Side-chain swaps in a minibinder against flavin-dependent thymidylate synthase

We start with a helical minibinder of 93 residues, which sits with its third and fourth helices against flavin-dependent thymidylate synthase from Thermoprotei. Every structure and outcome here comes from a computational model, so treat the effects as plausible predictions that no experiment has checked.

The target sequence, which may be one domain of the protein: MVHLKVKLVAWTSGGLEDPRRLIVLAIKTSAGKIRLKGAEHYIRDYKEEDMERLMVEAYKYPMVLEHVSFTFLIEGISRVTSHQLVRHRLASYTQESQRYSSVDKSFVVPPSVVEKGFEEKYRKFLESAFELYEEMVRAGIPQEDARYIIPQAVETRILMSVNLRELLHIACLRLSPHAQWEIRELVSLMLKEAQSIIPEIPLLLREMCRTEK

The starting binder: RRDDDDDEDDAAFEAFERELRNEDDPARIRRLYRAAIRRARRALARADPGSAKGRLRRYALEYLKEAYEEYLRTGKIDFLSILLAGMLLEYRD

The predicted pose of the binder on its target:
């Protein structure tokens, strides 16, 4: 059963085909180089190899990474994980409201629950909790009250917008072996989607995690 | 044809990462690292040295070798570097 999906639905591209050129431009602006060669040189004529070298060094100027942002549609994460994710306050979120009609009885089952032989009991209990929720709503209990019974394991959806600097910061925190398995998997998928736009993300992440410690 | 080799390498790396997470035997861990490094070295040789793919694969090989050296010194597996190496190897121009 495949629950977690991450789709990169938008990113900073404006009039630039390659968002890395915006980061190059920001670095060169800070260094006072625009008056010497003009912006068009860095936007259109900068060589791929030179751009890669500059991107690798961009961790030294982390504010320039803020000029590129991504919007992800995230589906199939638990309420546990969504609560951890939204604590990263330098990103923007729109989360699916808790209406039973928007959830097709989909639950996250931790690997440890399966490994210890509890999956059937786990699913049966969650199904009964959801059935009680539905029964209470049909009886006229307001959704804002009935939702108290909704289990943390219920899948949710979030639209998230985050700049590259903050995405890498989140990754440093959530990819550690001590992070919960689900948010670690989520962040890994977000990085892979973003890499299609910024190939140097693994290089930047390696260096930023080292320097932020 | 090269795409097929790259797809096989991606699958092998995913297996390598999965096996490392479940392996306790130091000798088997060392064999897993060495095999992954050999495969990464061959993947690098298939790429044009001047291309983005070639340059990124060079970094991936460096990350794997550094992670292996760290494992030999400390007994700890650097899963971050392994993830990042996999991402670098997976990149397509």
């Amino acid at each position: 059963m495949v629950h977690l999906k991450v789709k990169l639905v938008a990113w900073t591209s404006g009039g630039l085909e390659d968002p890395r050129r915006l980061i190059v431009l920001a670095i060169k602006t800070s260094a006072g180089k625009i008056r010497l060669k003009g912006a068009e040189h860095y936007i259109r004529d900068y060589k791929e190899e030179d751009m890669e070298r500059l991107m690798v060094e961009a961790y030294k100027y982390p504010m320039v990474l803020e000029h590129v942002s991504f919007t992800f549609l995230i589906e199939g994460i638990s309420r546990v994980t969504s609560h951890q994710l939204v604590r990263h306050r330098l990103a923007s979120y729109t989360q699916e409201s808790q209406r039973y009609s928007s959830v097709d009885k989909s639950f996250v089952v931790p690997p440890s629950v399966v490994e210890k032989g509890f999956e059937e009991k786990y699913r049966k209990f969650l199904e009964s909790a959801f059935e009680l929720y539905e029964e209470m709503v049909r009886a006229g209990i307001p959704q804002e009250d009935a939702r108290y019974i909704i289990p943390q394991a219920v899948e949710t959806r979030i639209l998230m917008s985050v700049n590259l600097r903050e995405l890498l910061h989140i990754a440093c925190l959530r990819l550690s072996p001590h992070a919960q398995w689900e948010i670690r998997e989520l962040v890994s998928l977000m990085l892979k989607e973003a890499q299609s736009i910024i190939p140097e993300i693994p290089l930047l992440l390696r260096e930023m995690c080292r320097t932020e410690k | 044809r090269r795409d097929d080799d790259d797809d096989e390498d991606d699958a092998a790396f995913e297996a390598f990462e999965r096996e490392l997470r479940n392996e306790d035997d130091p000798a088997r861990i060392r064999r897993l690292y060495r095999a992954a490094i050999r495969r990464a070295r061959r993947a690098l040789a298939r790429a044009d040295p001047g291309s983005a793919k070639g340059r990124l694969r060079r970094y991936a090989l460096e990350y794997l070798k550094e992670a292996y050296e760290e494992y030999l010194r400390t007994g700890k597996i650097d899963f971050l570097s392994i993830l990042l190496a996999g991402m670098l190897l997976e990149y397509r121009d």

On the binder's fourth helix, Leu80, Leu83, Leu84, Met87 and Leu88 cover a largely nonpolar target patch that includes Leu175, Leu191, Pro202, Leu203 and Leu205. From the third helix, Tyr59 and Tyr63 lean on the target's Leu203. The target's Arg206 meets the binder's Tyr63, Glu66 and Ser81, while the binder's Arg55 pairs with the target's Glu52.

A script chooses the swaps and makes them in the template, meaning the best design so far.

1. Phe13His changes a residue in the binder's first helix that has no steady contact with the target. The variant is far inferior by the score, and the template stays. The model can no longer place the binder with confidence. Contacts do not explain this, though the phenylalanine may support the binder's own fold in a way that the more polar histidine cannot.

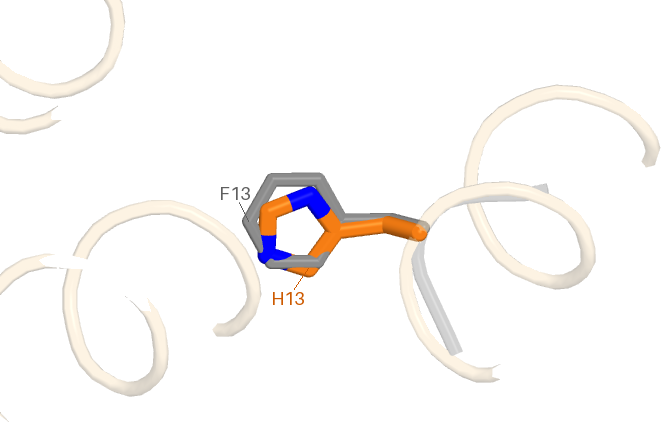
Phe13His, with the variant laid onto the earlier pose and the old side chain gray, the new one orange; target residues, blue in these close-ups, are too distant to be drawn. Only one of the repeated predictions is pictured each time, with dashes for its possible hydrogen bonds; the text counts only contacts that most of the models share.

2. Next comes Tyr63His/Leu80Met/Leu88Phe. On the target, the tyrosine touches Leu203 and Arg206, the first leucine Leu175 and Cys209, and the second Pro202 and Leu203. This variant is predicted to bind more weakly, so we drop it. The binder takes a different pose: His63 hydrogen-bonds to the target's Lys192, Phe88 meets its Arg184, and Met80 lies among its Leu191, Lys192, Gln195, Ile201 and Pro202. With three swaps and a new pose, we cannot single out a cause.

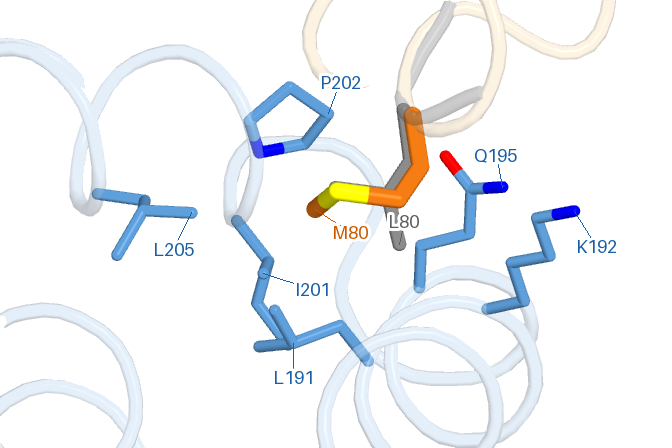
Leu80Met, with the old binder laid onto the new pose, beside the target's Leu191, Lys192, Gln195, Ile201, Pro202 and Leu205.

3. Leu84Ala shortens a fourth-helix side chain that rests against the target's Pro202, Leu205 and Arg206. By the score the result is far superior, and it becomes the template. Alanine keeps only Pro202, but look at the rest of the binder. Leu80 trades the target's Leu175 for Leu205, Leu56 reaches its Pro199, and Glu90 forms a salt bridge with its Lys192. The likely reason is that leucine is too bulky here, and a methyl group lets the helix settle more favorably.

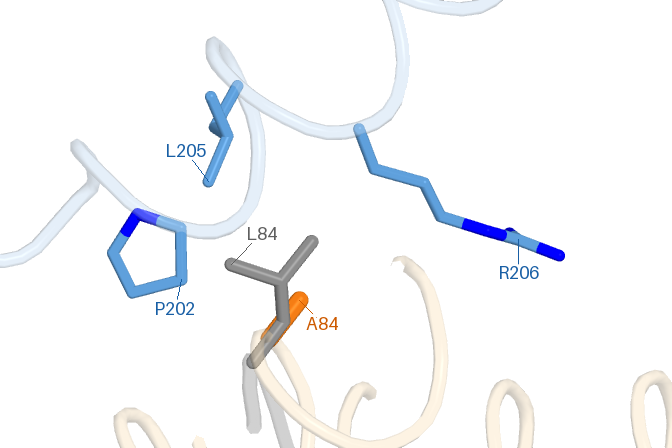
Leu84Ala with the target's Pro202, Leu205 and Arg206.

4. Tyr63Gln replaces the third-helix ring that lies across the target's Leu203 and Arg206. Predicted binding is much weaker, and we keep the tyrosine. Glutamine still touches Arg206 but gives up Leu203, and the binder's Leu56 leaves the target's Pro199. A broad aromatic ring can cover a leucine and an arginine together, which a narrow, polar side chain probably cannot.

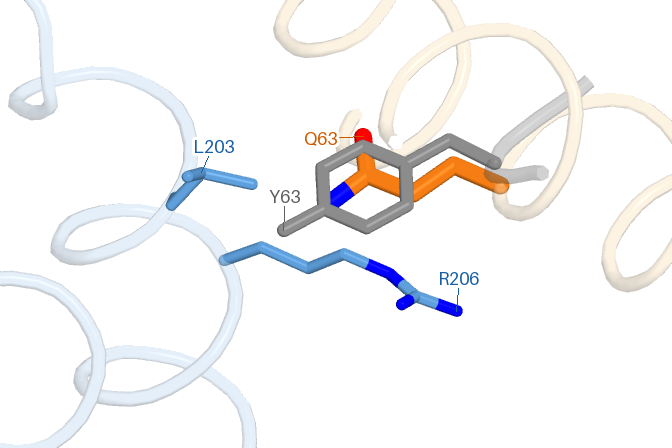
Tyr63Gln with the target's Leu203 and Arg206.

5. With Leu83Phe we change a fourth-helix residue whose only partner is the target's Leu175. The variant is predicted to bind more tightly and takes over as the template. Phenylalanine holds on to Leu175 and adds the target's Ser188, Leu191 and Leu205. It seems to fill a mostly nonpolar hollow that leucine leaves partly empty. Notice that neighboring positions, 83 and 84, favor opposite changes in size.

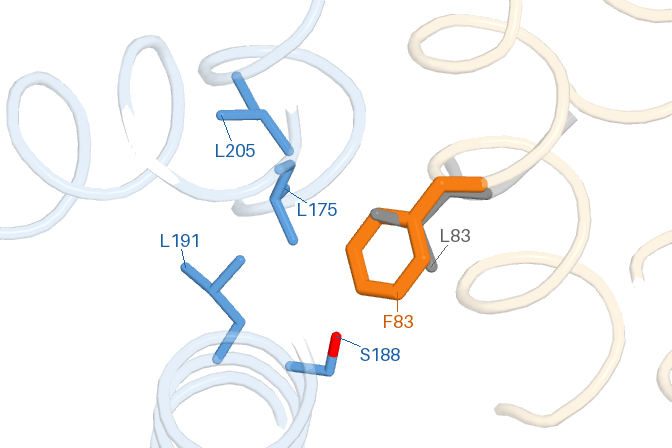
Leu83Phe with the target's Leu175, Ser188, Leu191 and Leu205.

6. Phe83Val puts a small, branched residue in place of the ring that touches the target's Leu175, Ser188, Leu191 and Leu205. This is inferior by the score, so Phe83 remains. Valine just grazes Leu175, and the binder's Leu56 and Tyr91 lose the target's Pro199 and Gln195, respectively. Phenylalanine beats both smaller nonpolar residues, which suggests that reach matters here.

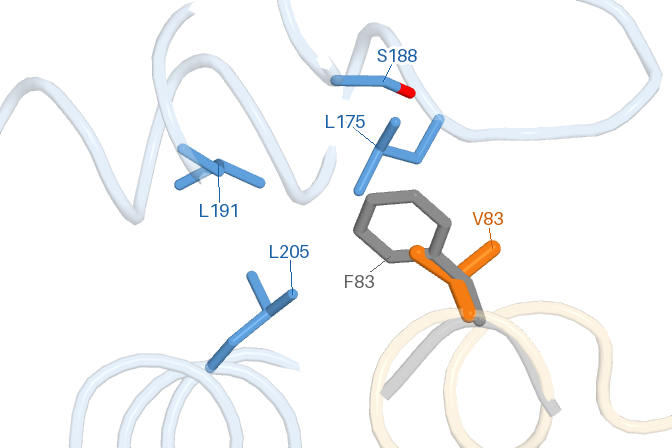
Phe83Val with the target's Leu175, Ser188, Leu191 and Leu205.

7. Now take Glu8Ala/Ala52Lys/Phe79His. The binder's Glu8, in the first helix, and Ala52, in the third, have no steady target contact, while Phe79, in the fourth, rests on the target's Pro177. The model predicts tighter binding, and all three swaps enter the template. Ala8 makes no steady contact either, and His79 keeps Pro177. Lys52 lies against the target's Pro199 and forms salt bridges with its Glu48, Glu52 and Glu200, although its like-charged Arg20 is close. The binder's Arg55 also gains the target's Glu49, while Leu56, Met87 and Tyr91 each shed a contact. A positive charge among acids is the most plausible explanation, but no variant isolates it.

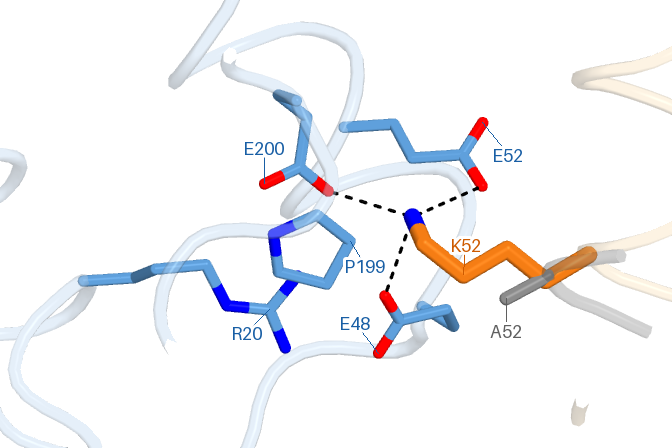
Ala52Lys with the target's Arg20, Glu48, Glu52, Pro199 and Glu200.

8. Leu56Phe enlarges a third-helix residue that only brushes the target's Pro199 and Leu203. The score is essentially unchanged, and the template keeps its leucine. The ring does make fuller contact, with the target's Pro199, Glu200 and Leu203. Why that brings no benefit is unclear, but added contact evidently need not improve a design.

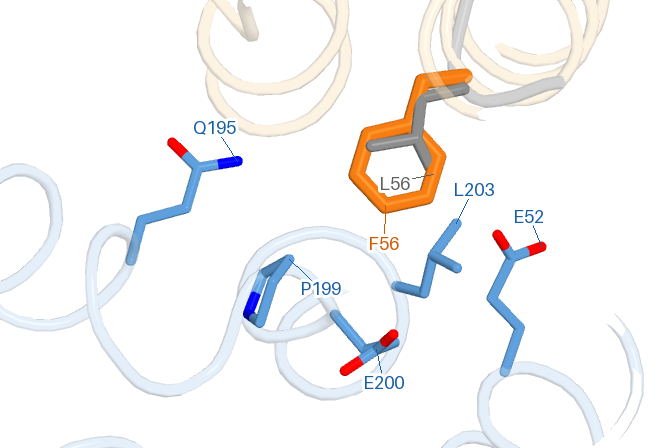
Leu56Phe with the target's Glu52, Gln195, Pro199, Glu200 and Leu203.

9. Asp4Glu lengthens an acidic side chain in the first helix that has no steady partner on the target. Predicted binding stays about level, and the swap is set aside. Glutamate finds no partner either, and it carries the same charge, which probably explains the indifference.

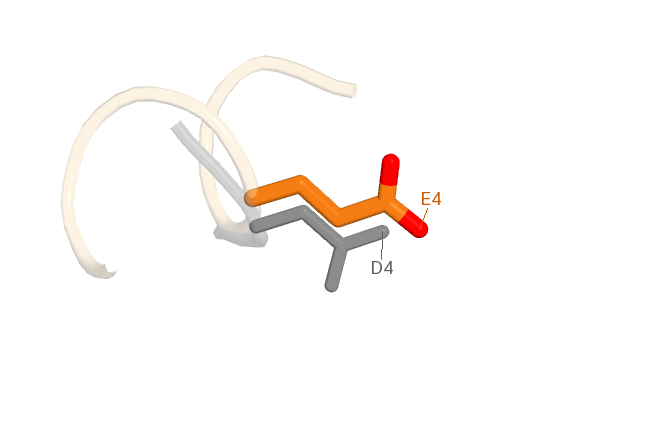
Asp4Glu, with no target residue near enough to be drawn.

10. Tyr63Gly/Leu80Met/Ala84Gly changes the binder's contacts with the target's Leu203 and Arg206, Leu205 and Cys209, and Pro202, in that order. The combination is far inferior by the score and is discarded. Met80 keeps leucine's partners and adds the target's Cys172 and Leu175. However, Gly63 only skims Arg206, Gly84 hardly reaches Pro202, and the binder's Ser81 loses its hydrogen bond to Arg206. The glycines are the likely culprits, since they remove contact surface and tend to destabilize helices, but the three effects cannot be separated.

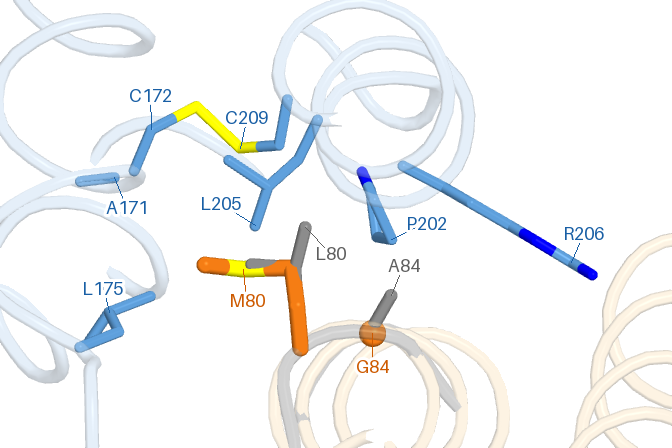
Leu80Met and Ala84Gly with the target's Ala171, Cys172, Leu175, Pro202, Leu205, Arg206 and Cys209.

11. Leu20Ile alters a first-helix residue that makes no lasting contact with the target. The variant is neither superior nor inferior by the score, so the template stands. Isoleucine also stays off the interface, and its similar size and nonpolar character presumably let it do the same job within the binder.

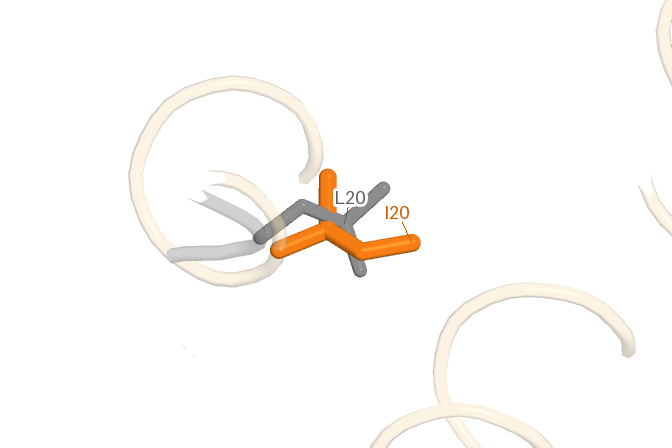
Leu20Ile, with no target residue close enough to appear.

12. Met87Thr replaces a fourth-helix residue that touches the target's Leu191, Gln195 and Pro202 and makes a backbone hydrogen bond with Gln195. Weaker binding is predicted, and methionine stays. Threonine retains the hydrogen bond and Pro202, but no longer nestles against Leu191 or Gln195. Elsewhere, the binder's Glu90 draws closer to the target's Lys192, and Arg55 loosens against its Glu49. Methionine's long, flexible chain probably fills space that short, polar threonine cannot.

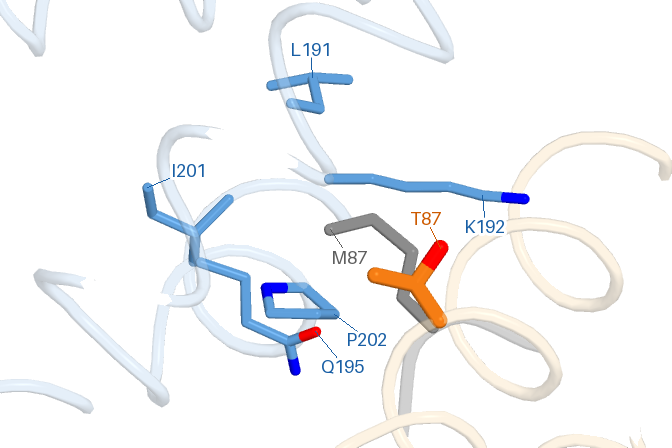
Met87Thr with the target's Leu191, Lys192, Gln195, Ile201 and Pro202.

13. In Lys52Arg/Tyr63Glu/Met87Leu, the original lysine bridges three target glutamates, the tyrosine covers the target's Leu203 and Arg206, and the methionine meets its Leu191, Gln195 and Pro202. This variant is predicted to bind far more weakly and goes no further. Of the three salt bridges, Arg52 keeps only the one to Glu48. Glu63 pairs with Arg206 but abandons Leu203, and Leu87 shifts from Leu191 toward the target's Lys192. The binder's Glu14 gains a bridge to Lys192, while Arg55 loses the target's Glu49. Losing the ring may be enough, given variant 4, though any of the swaps could contribute.

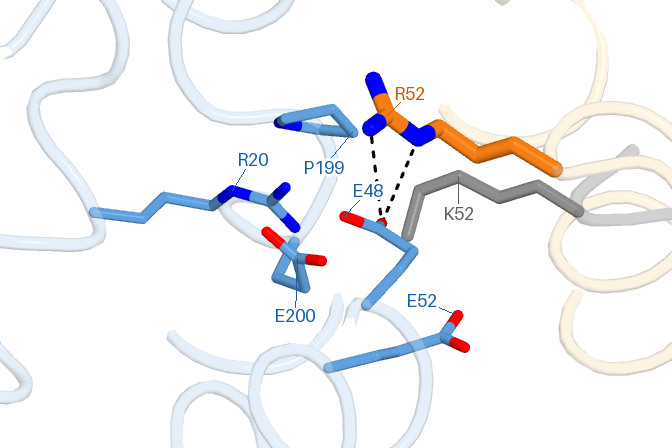
Lys52Arg with the target's Arg20, Glu48, Glu52, Pro199 and Glu200.

14. Ala84Asp introduces a charge where the binder's methyl group touches the target's Pro202. By the score this is far inferior, and we keep alanine. Aspartate contacts the target's Pro202 and Leu205, and forms no salt bridge with nearby Arg206. The binder's Ser81 also sits less snugly against that arginine, while Met87 picks up the target's Lys192. Pressing an unpaired carboxylate into a tight, nonpolar spot is probably costly.

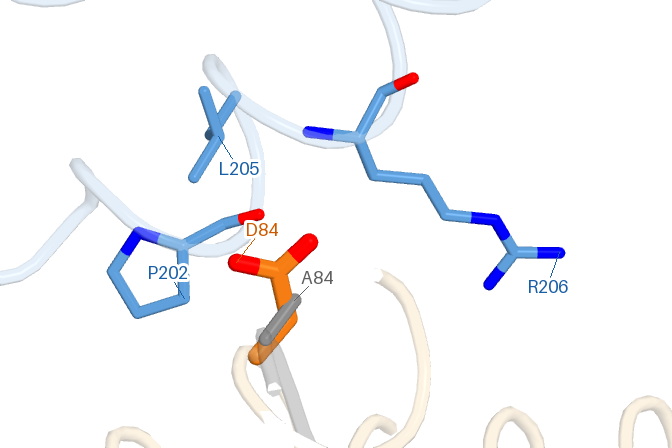
Ala84Asp with the target's Pro202, Leu205 and Arg206.

15. Consider Lys52Arg/Ala84Phe/Met87Phe. The lysine sits among the target's Glu48, Glu52 and Glu200, the alanine on its Pro202, and the methionine on its Leu191, Gln195 and Pro202. Predicted binding weakens sharply, leaving the template as it is. Arg52 again bridges only Glu48. Phe84 leaves Pro202 for the target's Leu205, Arg206 and Cys209, and Phe87 loses Gln195, hydrogen bond included. The binder's Leu80 comes off Leu205, and Arg55 off the target's Glu49. Crowding at position 84 would fit the earlier result with leucine, but it is only one possible cause.

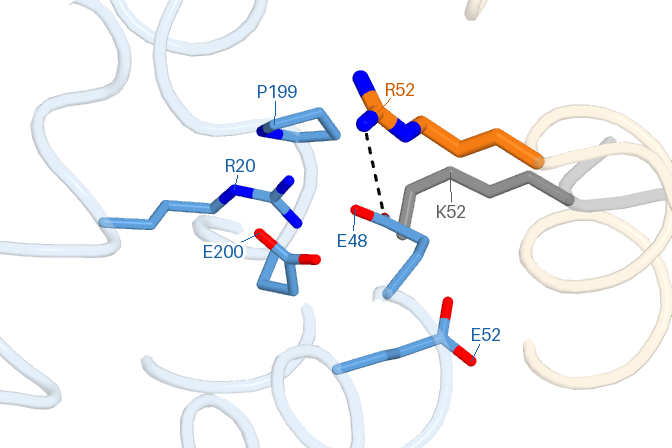
Lys52Arg with the target's Arg20, Glu48, Glu52, Pro199 and Glu200.

16. Arg55Ser removes a third-helix side chain that forms salt bridges with the target's Glu49 and Glu52. The variant is about equal by the score, and Arg55 is retained. Serine hydrogen-bonds to Glu52 instead, with small shifts around the binder's Ser81 and Met87. Those two bridges apparently add little, perhaps because water competes for them, or because the binder's Lys52 already serves this acidic patch.

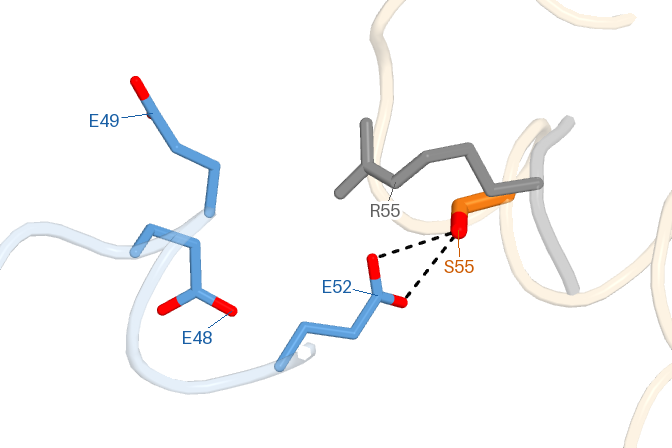
Arg55Ser with the target's Glu48, Glu49 and Glu52.

17. Leu88Phe, made alone this time, changes the fourth-helix residue lying over the target's Pro202 and Leu203. It is predicted to bind more weakly, so leucine stays. The ring has the same two partners, and the binder's Leu80 gains the target's Arg206. Farther off, the binder's Lys52 loosens against the target's Glu48, and Arg55 loses its Glu49. The extra bulk may nudge the binder out of position, though the contacts do not settle it.

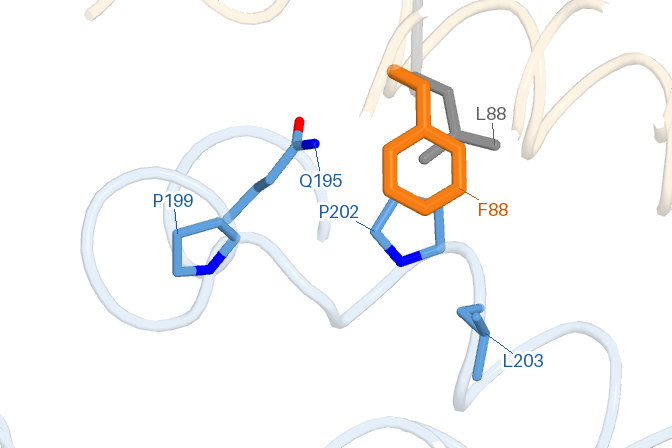
Leu88Phe with the target's Gln195, Pro199, Pro202 and Leu203.

18. Arg73Glu reverses the charge of a third-helix residue with no steady target contact. We see no real change in predicted binding, and the swap is not carried forward. Glutamate likewise stays clear of the target, which is probably why its charge matters so little.

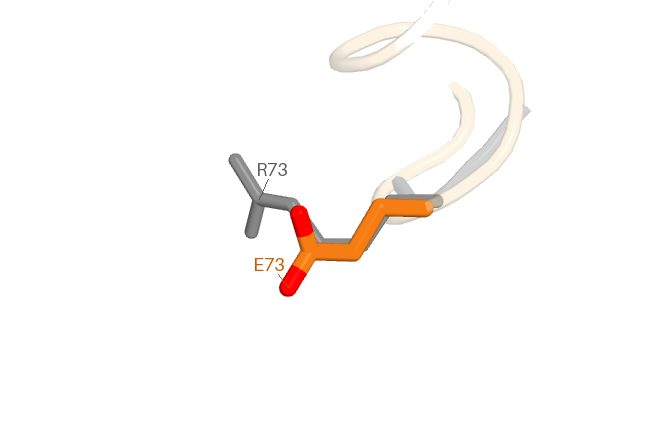
Arg73Glu, with no target residue within drawing range.

The best design overall is variant 7, which carries Glu8Ala/Ala52Lys/Phe79His/Leu83Phe/Leu84Ala. It is far superior to the start by the score, and the model is confident about its interface.

Its sequence: RRDDDDDADDAAFEAFERELRNEDDPARIRRLYRAAIRRARRALARADPGSKKGRLRRYALEYLKEAYEEYLRTGKIDHLSIFAAGMLLEYRD

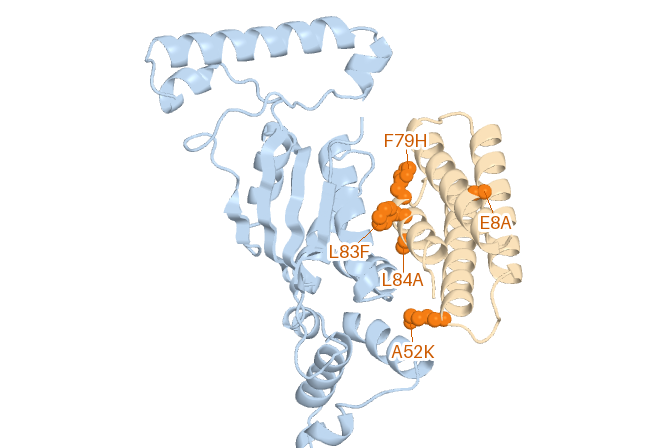
The whole final complex, with the target pale blue, the binder pale orange and the side chains that differ from the start as orange spheres.

So what does this target want? The predictions favor a nonpolar binder helix with carefully matched side-chain sizes. Position 83 does best with a large ring among the target's Leu175, Leu191 and Leu205, and position 84 with a small alanine against its Pro202. Methionine suits position 87, beside the target's Leu191 and Gln195, and leucine suits 88, over its Pro202 and Leu203. On the adjacent helix, Tyr63 is favored for spanning the target's Leu203 and Arg206.

Around that core, a lysine at binder position 52 facing the target's glutamates looks helpful, though it is only tested alongside other swaps. The salt bridges of the binder's Arg55 seem dispensable.

The predictions argue against bulk or negative charge at binder position 84, short side chains at 83 and 87, a larger ring at 88, and giving up the ring at 63. They also favor keeping Phe13, even though it has no steady contact with the target.